Mutating a minibinder against a TipAS domain

The target was a TipAS antibiotic-recognition domain-containing protein from Actinomycetota. Its binding site was mostly helical, with many aromatic side chains among charged ones. Every structure here was modelled, and every binding outcome is a prediction, not a measurement.

Target sequence: MSQYEQEVEKRWGDTSEYRQSKERTSRYSPADFELAKVDQEAATEAFAYAYGNSLPITSSEAQAAVIAHRDAISKWFYDCSVEMQKNLALMYVSDERFKKYYDDRLRGLAQYVHDAIVAQPN

Starting binder, 70 residues: SIKEKLLEILEEFRDEIGEKAYNEIREEIIEKTGEKEIKEIKEKLKEYFKLLAHVNPAAFKGYNLLEKLN

Backbone model:
């Protein structure tokens, strides 16, 4: 596990994001998690569309996927800041199993997702 | 057994899964007796932990434990 990944994991337990996630998920059934999965997959498909069509990471399509990704997290788990989203994006490219989630869909997608998230305006 | 190991992983990550889903999944694991049915629950849990790990870094360990479980 990278030093960055270890630091994110260590800090997570003391964050407002963790507290929000714990409170929100305490009431979720498995059916609720399936709905959250649908929203997450929709964001992934938006990234895949932009990447599969060779659109720049700064294109309106790629940045709409970035917003959809952050909105899906904010809807179901915690108010996701741009900073938190960028921290998650680093995790996605730092671990082969996270990369596999995206790259099984399209080779190189994990890096595209990360780069689009990092490129978003503040 | 695989059932016992699933229950241990579920308990360790109870906070990440949330109380309601935890109780529902635990009851399903306890009630099932067939190897195929337990394997299906394991795969469903892997999908839930994969989702959780994308938003909650603490869940990544649970996903790894489930990936290693046969």
């Amino acid at each position: 596990m990278s030093q960055y990944e270890q630091e994110v994991e260590k800090r997570w337990g003391d964050t407002s994001e963790y507290r929000q996630s714990k409170e929100r998920t305490s009431r979720y059934s498995p059916a609720d998690f399936e709905l959250a999965k649908v929203d997450q997959e929709a964001a992934t498909e938006a990234f895949a569309y932009a990447y599969g069509n060779s659109l720049p990471i700064t294109s309106s399509e790629a940045q709409a996927a970035v917003i959809a990704h952050r909105d899906a997290i904010s809807k179901w788990f915690y108010d996701c800041s741009v900073e938190m989203q960028k921290n998650l994006a680093l995790m996605y490219v730092s671990d082969e199993r996270f990369k596999k989630y995206y790259d099984d869909r399209l080779r190189g997608l994990a890096q595209y997702v990360h780069d689009a998230i990092v490129a978003q305006p503040n | 057994s695989i059932k016992e190991k699933l229950l241990e992983i579920l308990e360790e990550f109870r906070d990440e899964i949330g109380e309601k889903a935890y109780n529902e999944i635990r009851e399903e694991i306890i009630e099932k007796t067939g190897e195929k049915e337990i394997k299906e629950i394991k795969e469903k849990l892997k999908e839930y932990f994969k989702l959780l790990a994308h938003v909650n870094p603490a869940a990544f360990k649970g996903y790894n434990l489930l990936e290693k479980l046969n």

Mutations always refer to the binder, and each design was built on, and compared with, the best design so far.

The first mutation was E24V, in helix 2, where the glutamate rested against target P30. The predicted consequence for complex formation was a loss, so the starting binder stayed. Valine still touched P30, leaving the contacts with no explanation to offer.

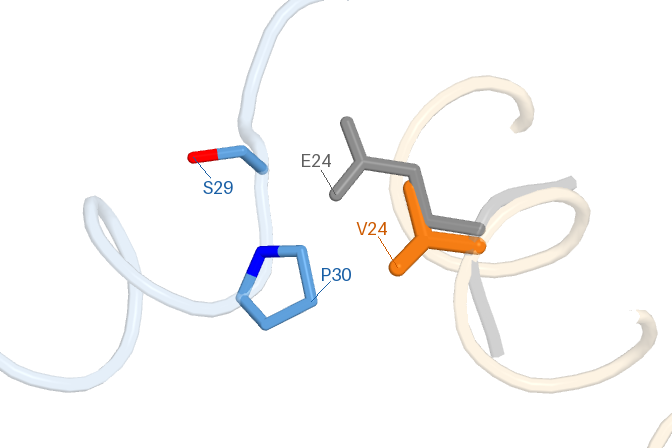
E24V beside target S29 and P30, with the old side chain gray, the new one orange and target residues blue. In every panel, a dashed line is a polar contact in that particular model; a bond that most other predictions lack is treated as absent in the text.

Next came K20E with K50E. K20, in helix 2, lay along target R27, Y28 and S29, while K50, in helix 3, touched target Y101. This variant was dropped, with weaker predicted binding. Both glutamates kept that packing, but backbone hydrogen bonds to target S26 and Y78 vanished, and binder E47 sat near target E34. Added negative charge may have hurt, though neither mutation was tested alone.

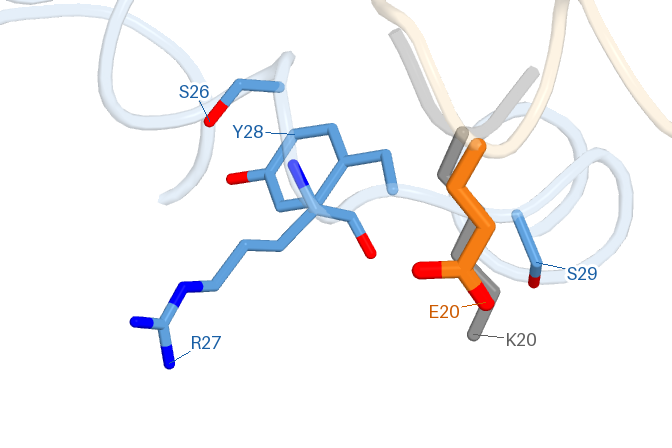
K20E with target S26, R27, Y28 and S29.

A53S added a hydroxyl to a helix 3 alanine that touched target F98. The variant showed better predicted binding and became the best design so far. Serine touched the same ring without a new hydrogen bond to the target, so the reason was unclear.

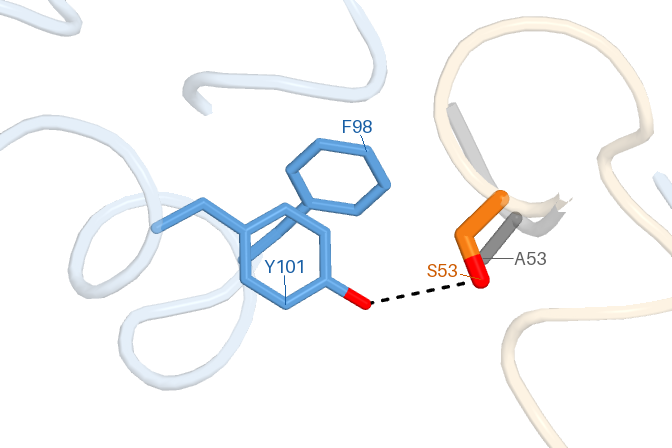
A53S with target F98 and Y101.

V55G removed a helix 3 side chain nestled against target I73, F77 and Y78. The computed call was no real difference, and valine stayed. Glycine lost that packing but kept the backbone hydrogen bond to Y78, suggesting the side chain added little.

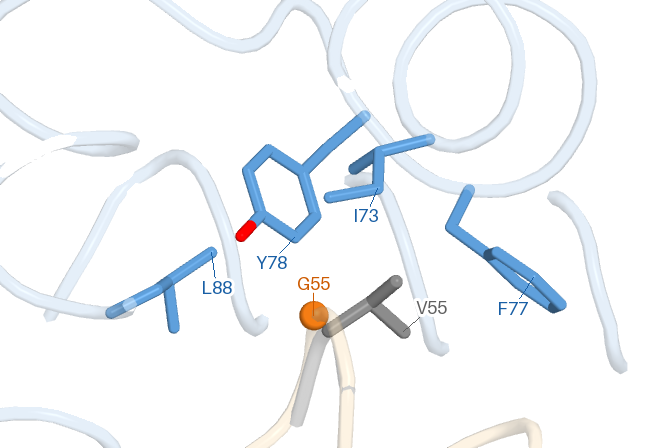
V55G with target I73, F77, Y78 and L88.

E47G took away a helix 3 glutamate that formed a salt bridge with target K37, close to target E41. Complex formation was predicted to suffer, and the mutation was discarded. Glycine made no lasting contact. The bridge probably outweighed any repulsion from E41, and glycine can also destabilize a helix.

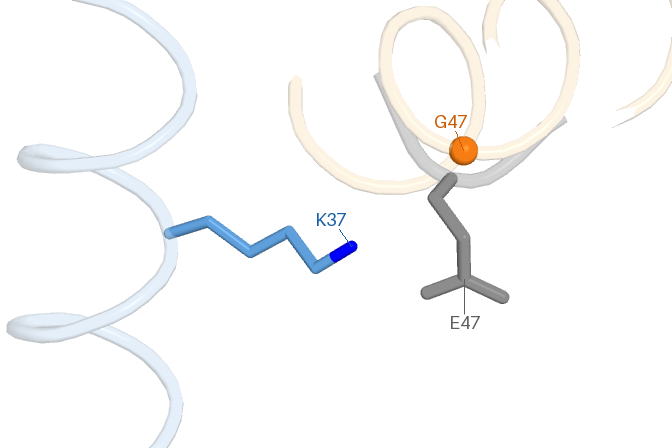
E47G with target K37.

K20Y and F60W came together. K20 lay along target R27 to S29, and F60, in helix 4, touched target E5, D95, R97 and F98. The pair was dropped, predicted to bind far worse. Tyrosine kept its neighbors and made a backbone hydrogen bond with S26, but tryptophan held only R97 and F98, and binder V55 lost its bond to target Y78. The larger ring may have fitted poorly.

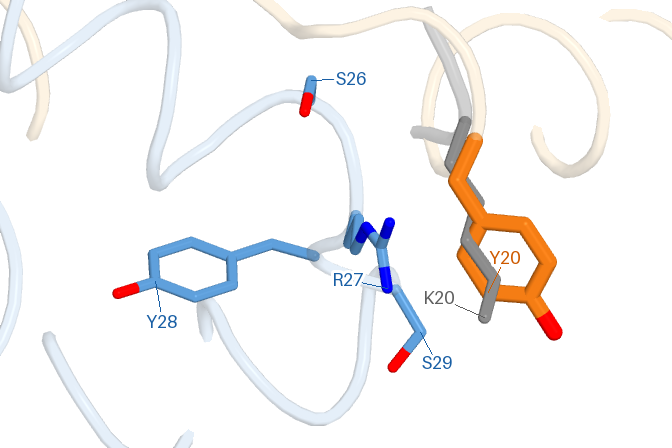
K20Y with target S26, R27, Y28 and S29.

D15T replaced a helix 1 aspartate paired with target K22. The variant showed far poorer predicted binding and was set aside. Threonine still touched the lysine, but a neutral side chain cannot form a salt bridge, which likely explains the loss.

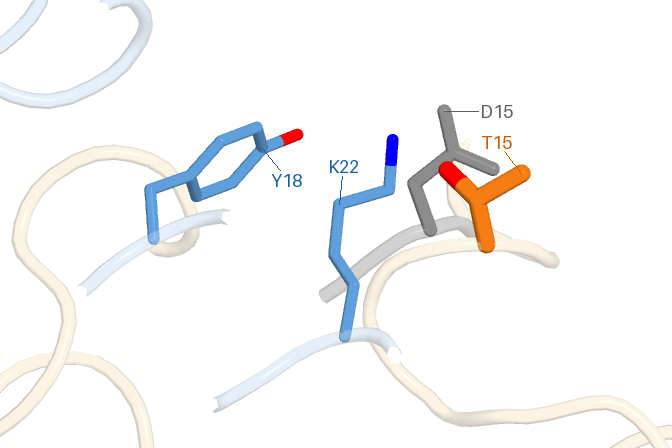
D15T with target Y18 and K22.

V55E and F60Q put polar groups in place of the valine against target I73, F77 and Y78 and the phenylalanine against target E5, D95, R97 and F98. The modelled call was much worse, so neither was kept. Glutamate hydrogen-bonded to target S21 but left I73, and glutamine only grazed R97. New hydrogen bonds, including two to target Q40, apparently could not repay lost packing and an acid among aromatic rings.

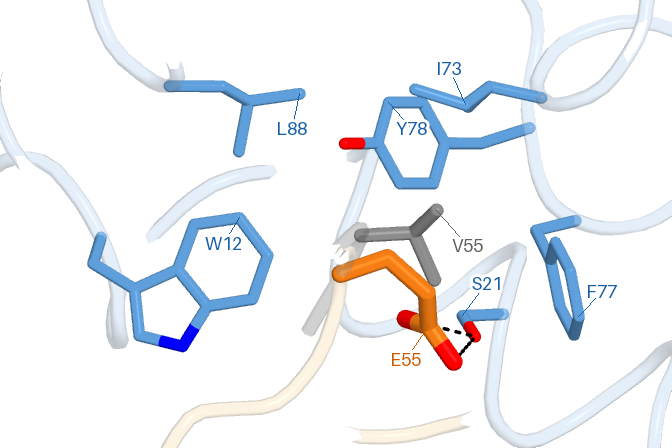
V55E with target W12, S21, I73, F77, Y78 and L88.

K50F and S53E changed the helix 3 residues touching target Y101 and F98, respectively. The predicted effect on the complex was a gain, making this the best design so far. F50 reached both rings, while E53 stayed on F98 and formed a salt bridge with target R97. Aromatic packing and charge pairing could both have contributed.

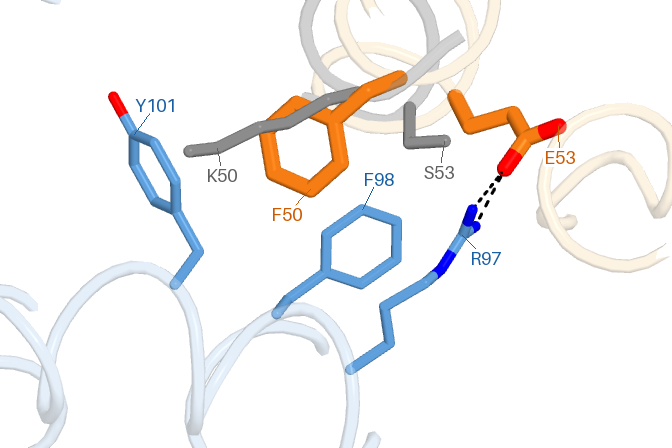
S53E and K50F with target R97, F98 and Y101.

A59M lengthened a helix 4 residue that only brushed target R97. The variant brought neither gain nor loss in predicted binding, and alanine stayed. Methionine found no stable partner on the target, so its extra length presumably went unused.

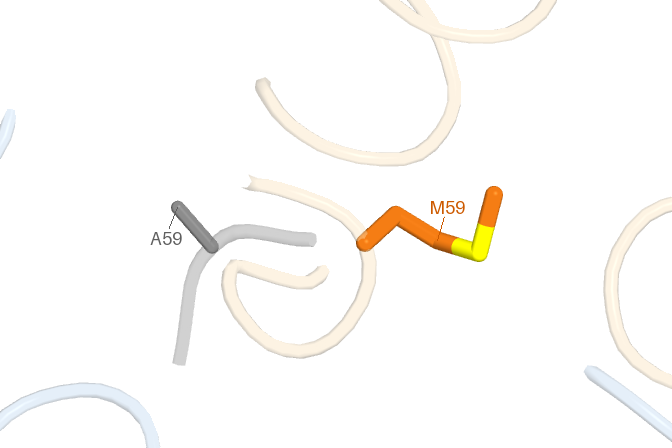
A59M, with the old binder laid onto the new pose and no target residue close enough to draw.

E53Q neutralized the glutamate that touched target F98 and paired with R97. The variant showed much poorer predicted binding and was rejected. Glutamine kept F98 but lost the salt bridge, and a new hydrogen bond from binder N64 to R97 did not compensate. Since the two side chains have similar shapes, charge was probably what counted.

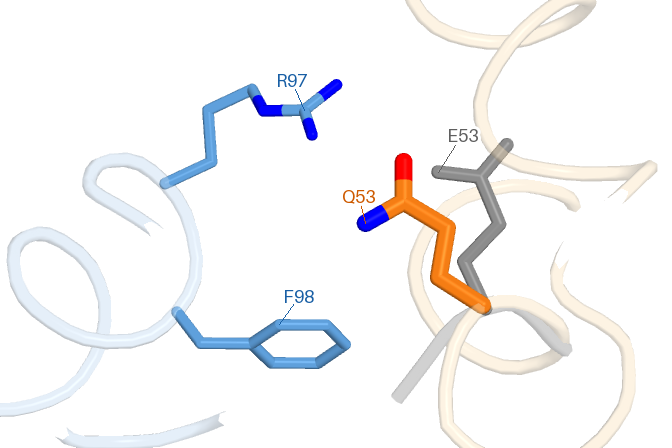
E53Q with target R97 and F98.

E53A, V55L and N56A were combined. E53 paired with target R97, V55 touched target I73, F77 and Y78, and N56, in a loop, hydrogen-bonded to target W12. The computed call was far worse, and all three were discarded. Leucine kept the packing but lost the backbone bond to Y78, and the alanines lost the salt bridge and the W12 bond. Leaving R97 unpaired may have sufficed, judging by E53Q.

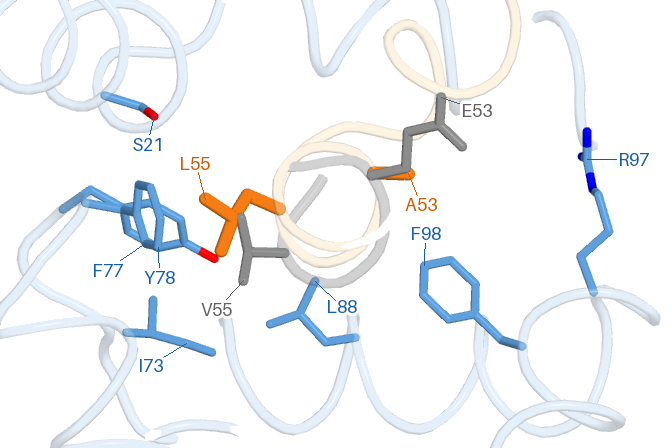
V55L and E53A with target S21, I73, F77, Y78, L88, R97 and F98.

F50K and N56A replaced the ring on target F98 and Y101 and the asparagine bonded to target W12. The predicted result for the complex was a loss, so the pair was not kept. Lysine reached only Y101, alanine touched W12 without a hydrogen bond, and binder E47 lost its bridge to target K37. Any of these could have contributed.

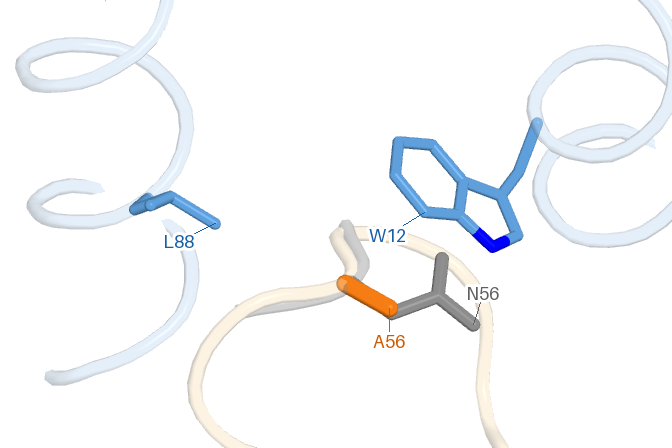
N56A with target W12 and L88.

N56F put a ring in place of that same W12-bonded asparagine. The variant was predicted to bind about equally well, and asparagine stayed. Phenylalanine lost the hydrogen bond but touched target W12, S21 and Y78, perhaps an even trade.

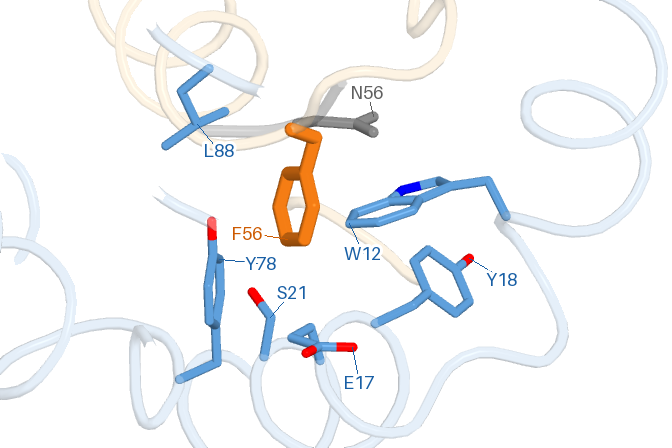
N56F with target W12, E17, Y18, S21, Y78 and L88.

Another design joined E53A with K61Y and N64D in helix 4. E53 paired with target R97, K61 paired with target E9, and N64 only skimmed R97. The variant showed better predicted binding and became the best design so far. A53 hardly met target F98, Y61 rested on target E5, and D64 took over the R97 salt bridge. That handover probably made losing E53 tolerable, although no single mutation could be credited with the gain.

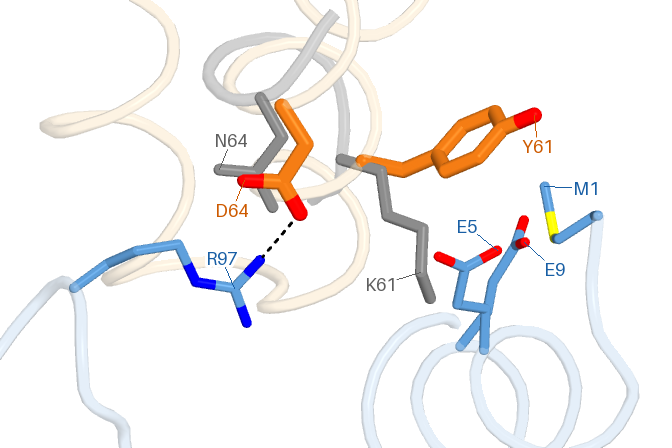
K61Y and N64D with target M1, E5, E9 and R97.

V55G was then tried in this new background. Valine now touched target Y18, S21, F77 and Y78, and the backbone bond to Y78 came from binder H54. The computed call was better, and the mutation was kept. Glycine only grazed Y18, S21 and Y78, while binder L52 gained target T25. Removing bulk may have let the shifted helix settle, which could explain why the same mutation had been neutral earlier.

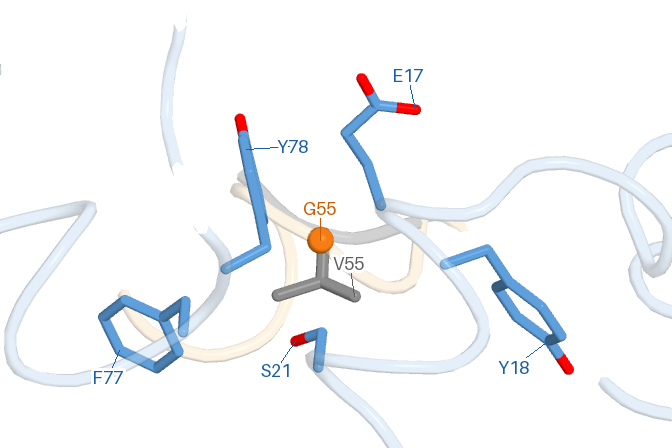
V55G with target E17, Y18, S21, F77 and Y78.

That design was the best overall, with a confidently modelled interface and far better predicted binding than the start. It carried K50F, V55G, K61Y and N64D, with position 53 back at alanine.

Final binder: SIKEKLLEILEEFRDEIGEKAYNEIREEIIEKTGEKEIKEIKEKLKEYFFLLAHGNPAAFYGYDLLEKLN

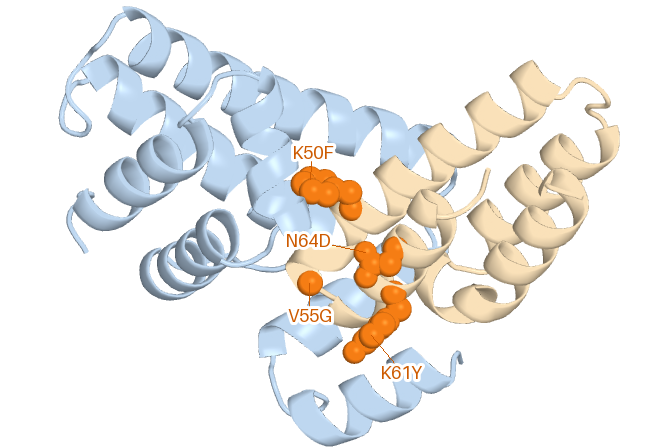
The final complex, with the target pale blue, the binder pale orange and side chains that differ from the start as orange spheres.

The predictions favored acids facing the target's basic residues: E47 for K37, and an acid at 53 or 64 for R97. D15 also mattered opposite target K22 when tested, though it was not among the final contacts. The favored designs placed binder F50 and F60 against target F98, with F50 also on Y101, and binder Y61 ended up on target Y4. Binder A21, Y48, L51, L52 and H54, never mutated, covered target P30, F33, Q40 and their neighbors.

Position 55 did best as glycine in the final background, while extra bulk at 56 or 59 bought nothing. The predictions argued against leaving R97 without an acid, removing the acids at 15 or 47, and putting valine at 24. Replacing K20 or F60, or enlarging V55, also fared poorly, though only ever in combination with other mutations.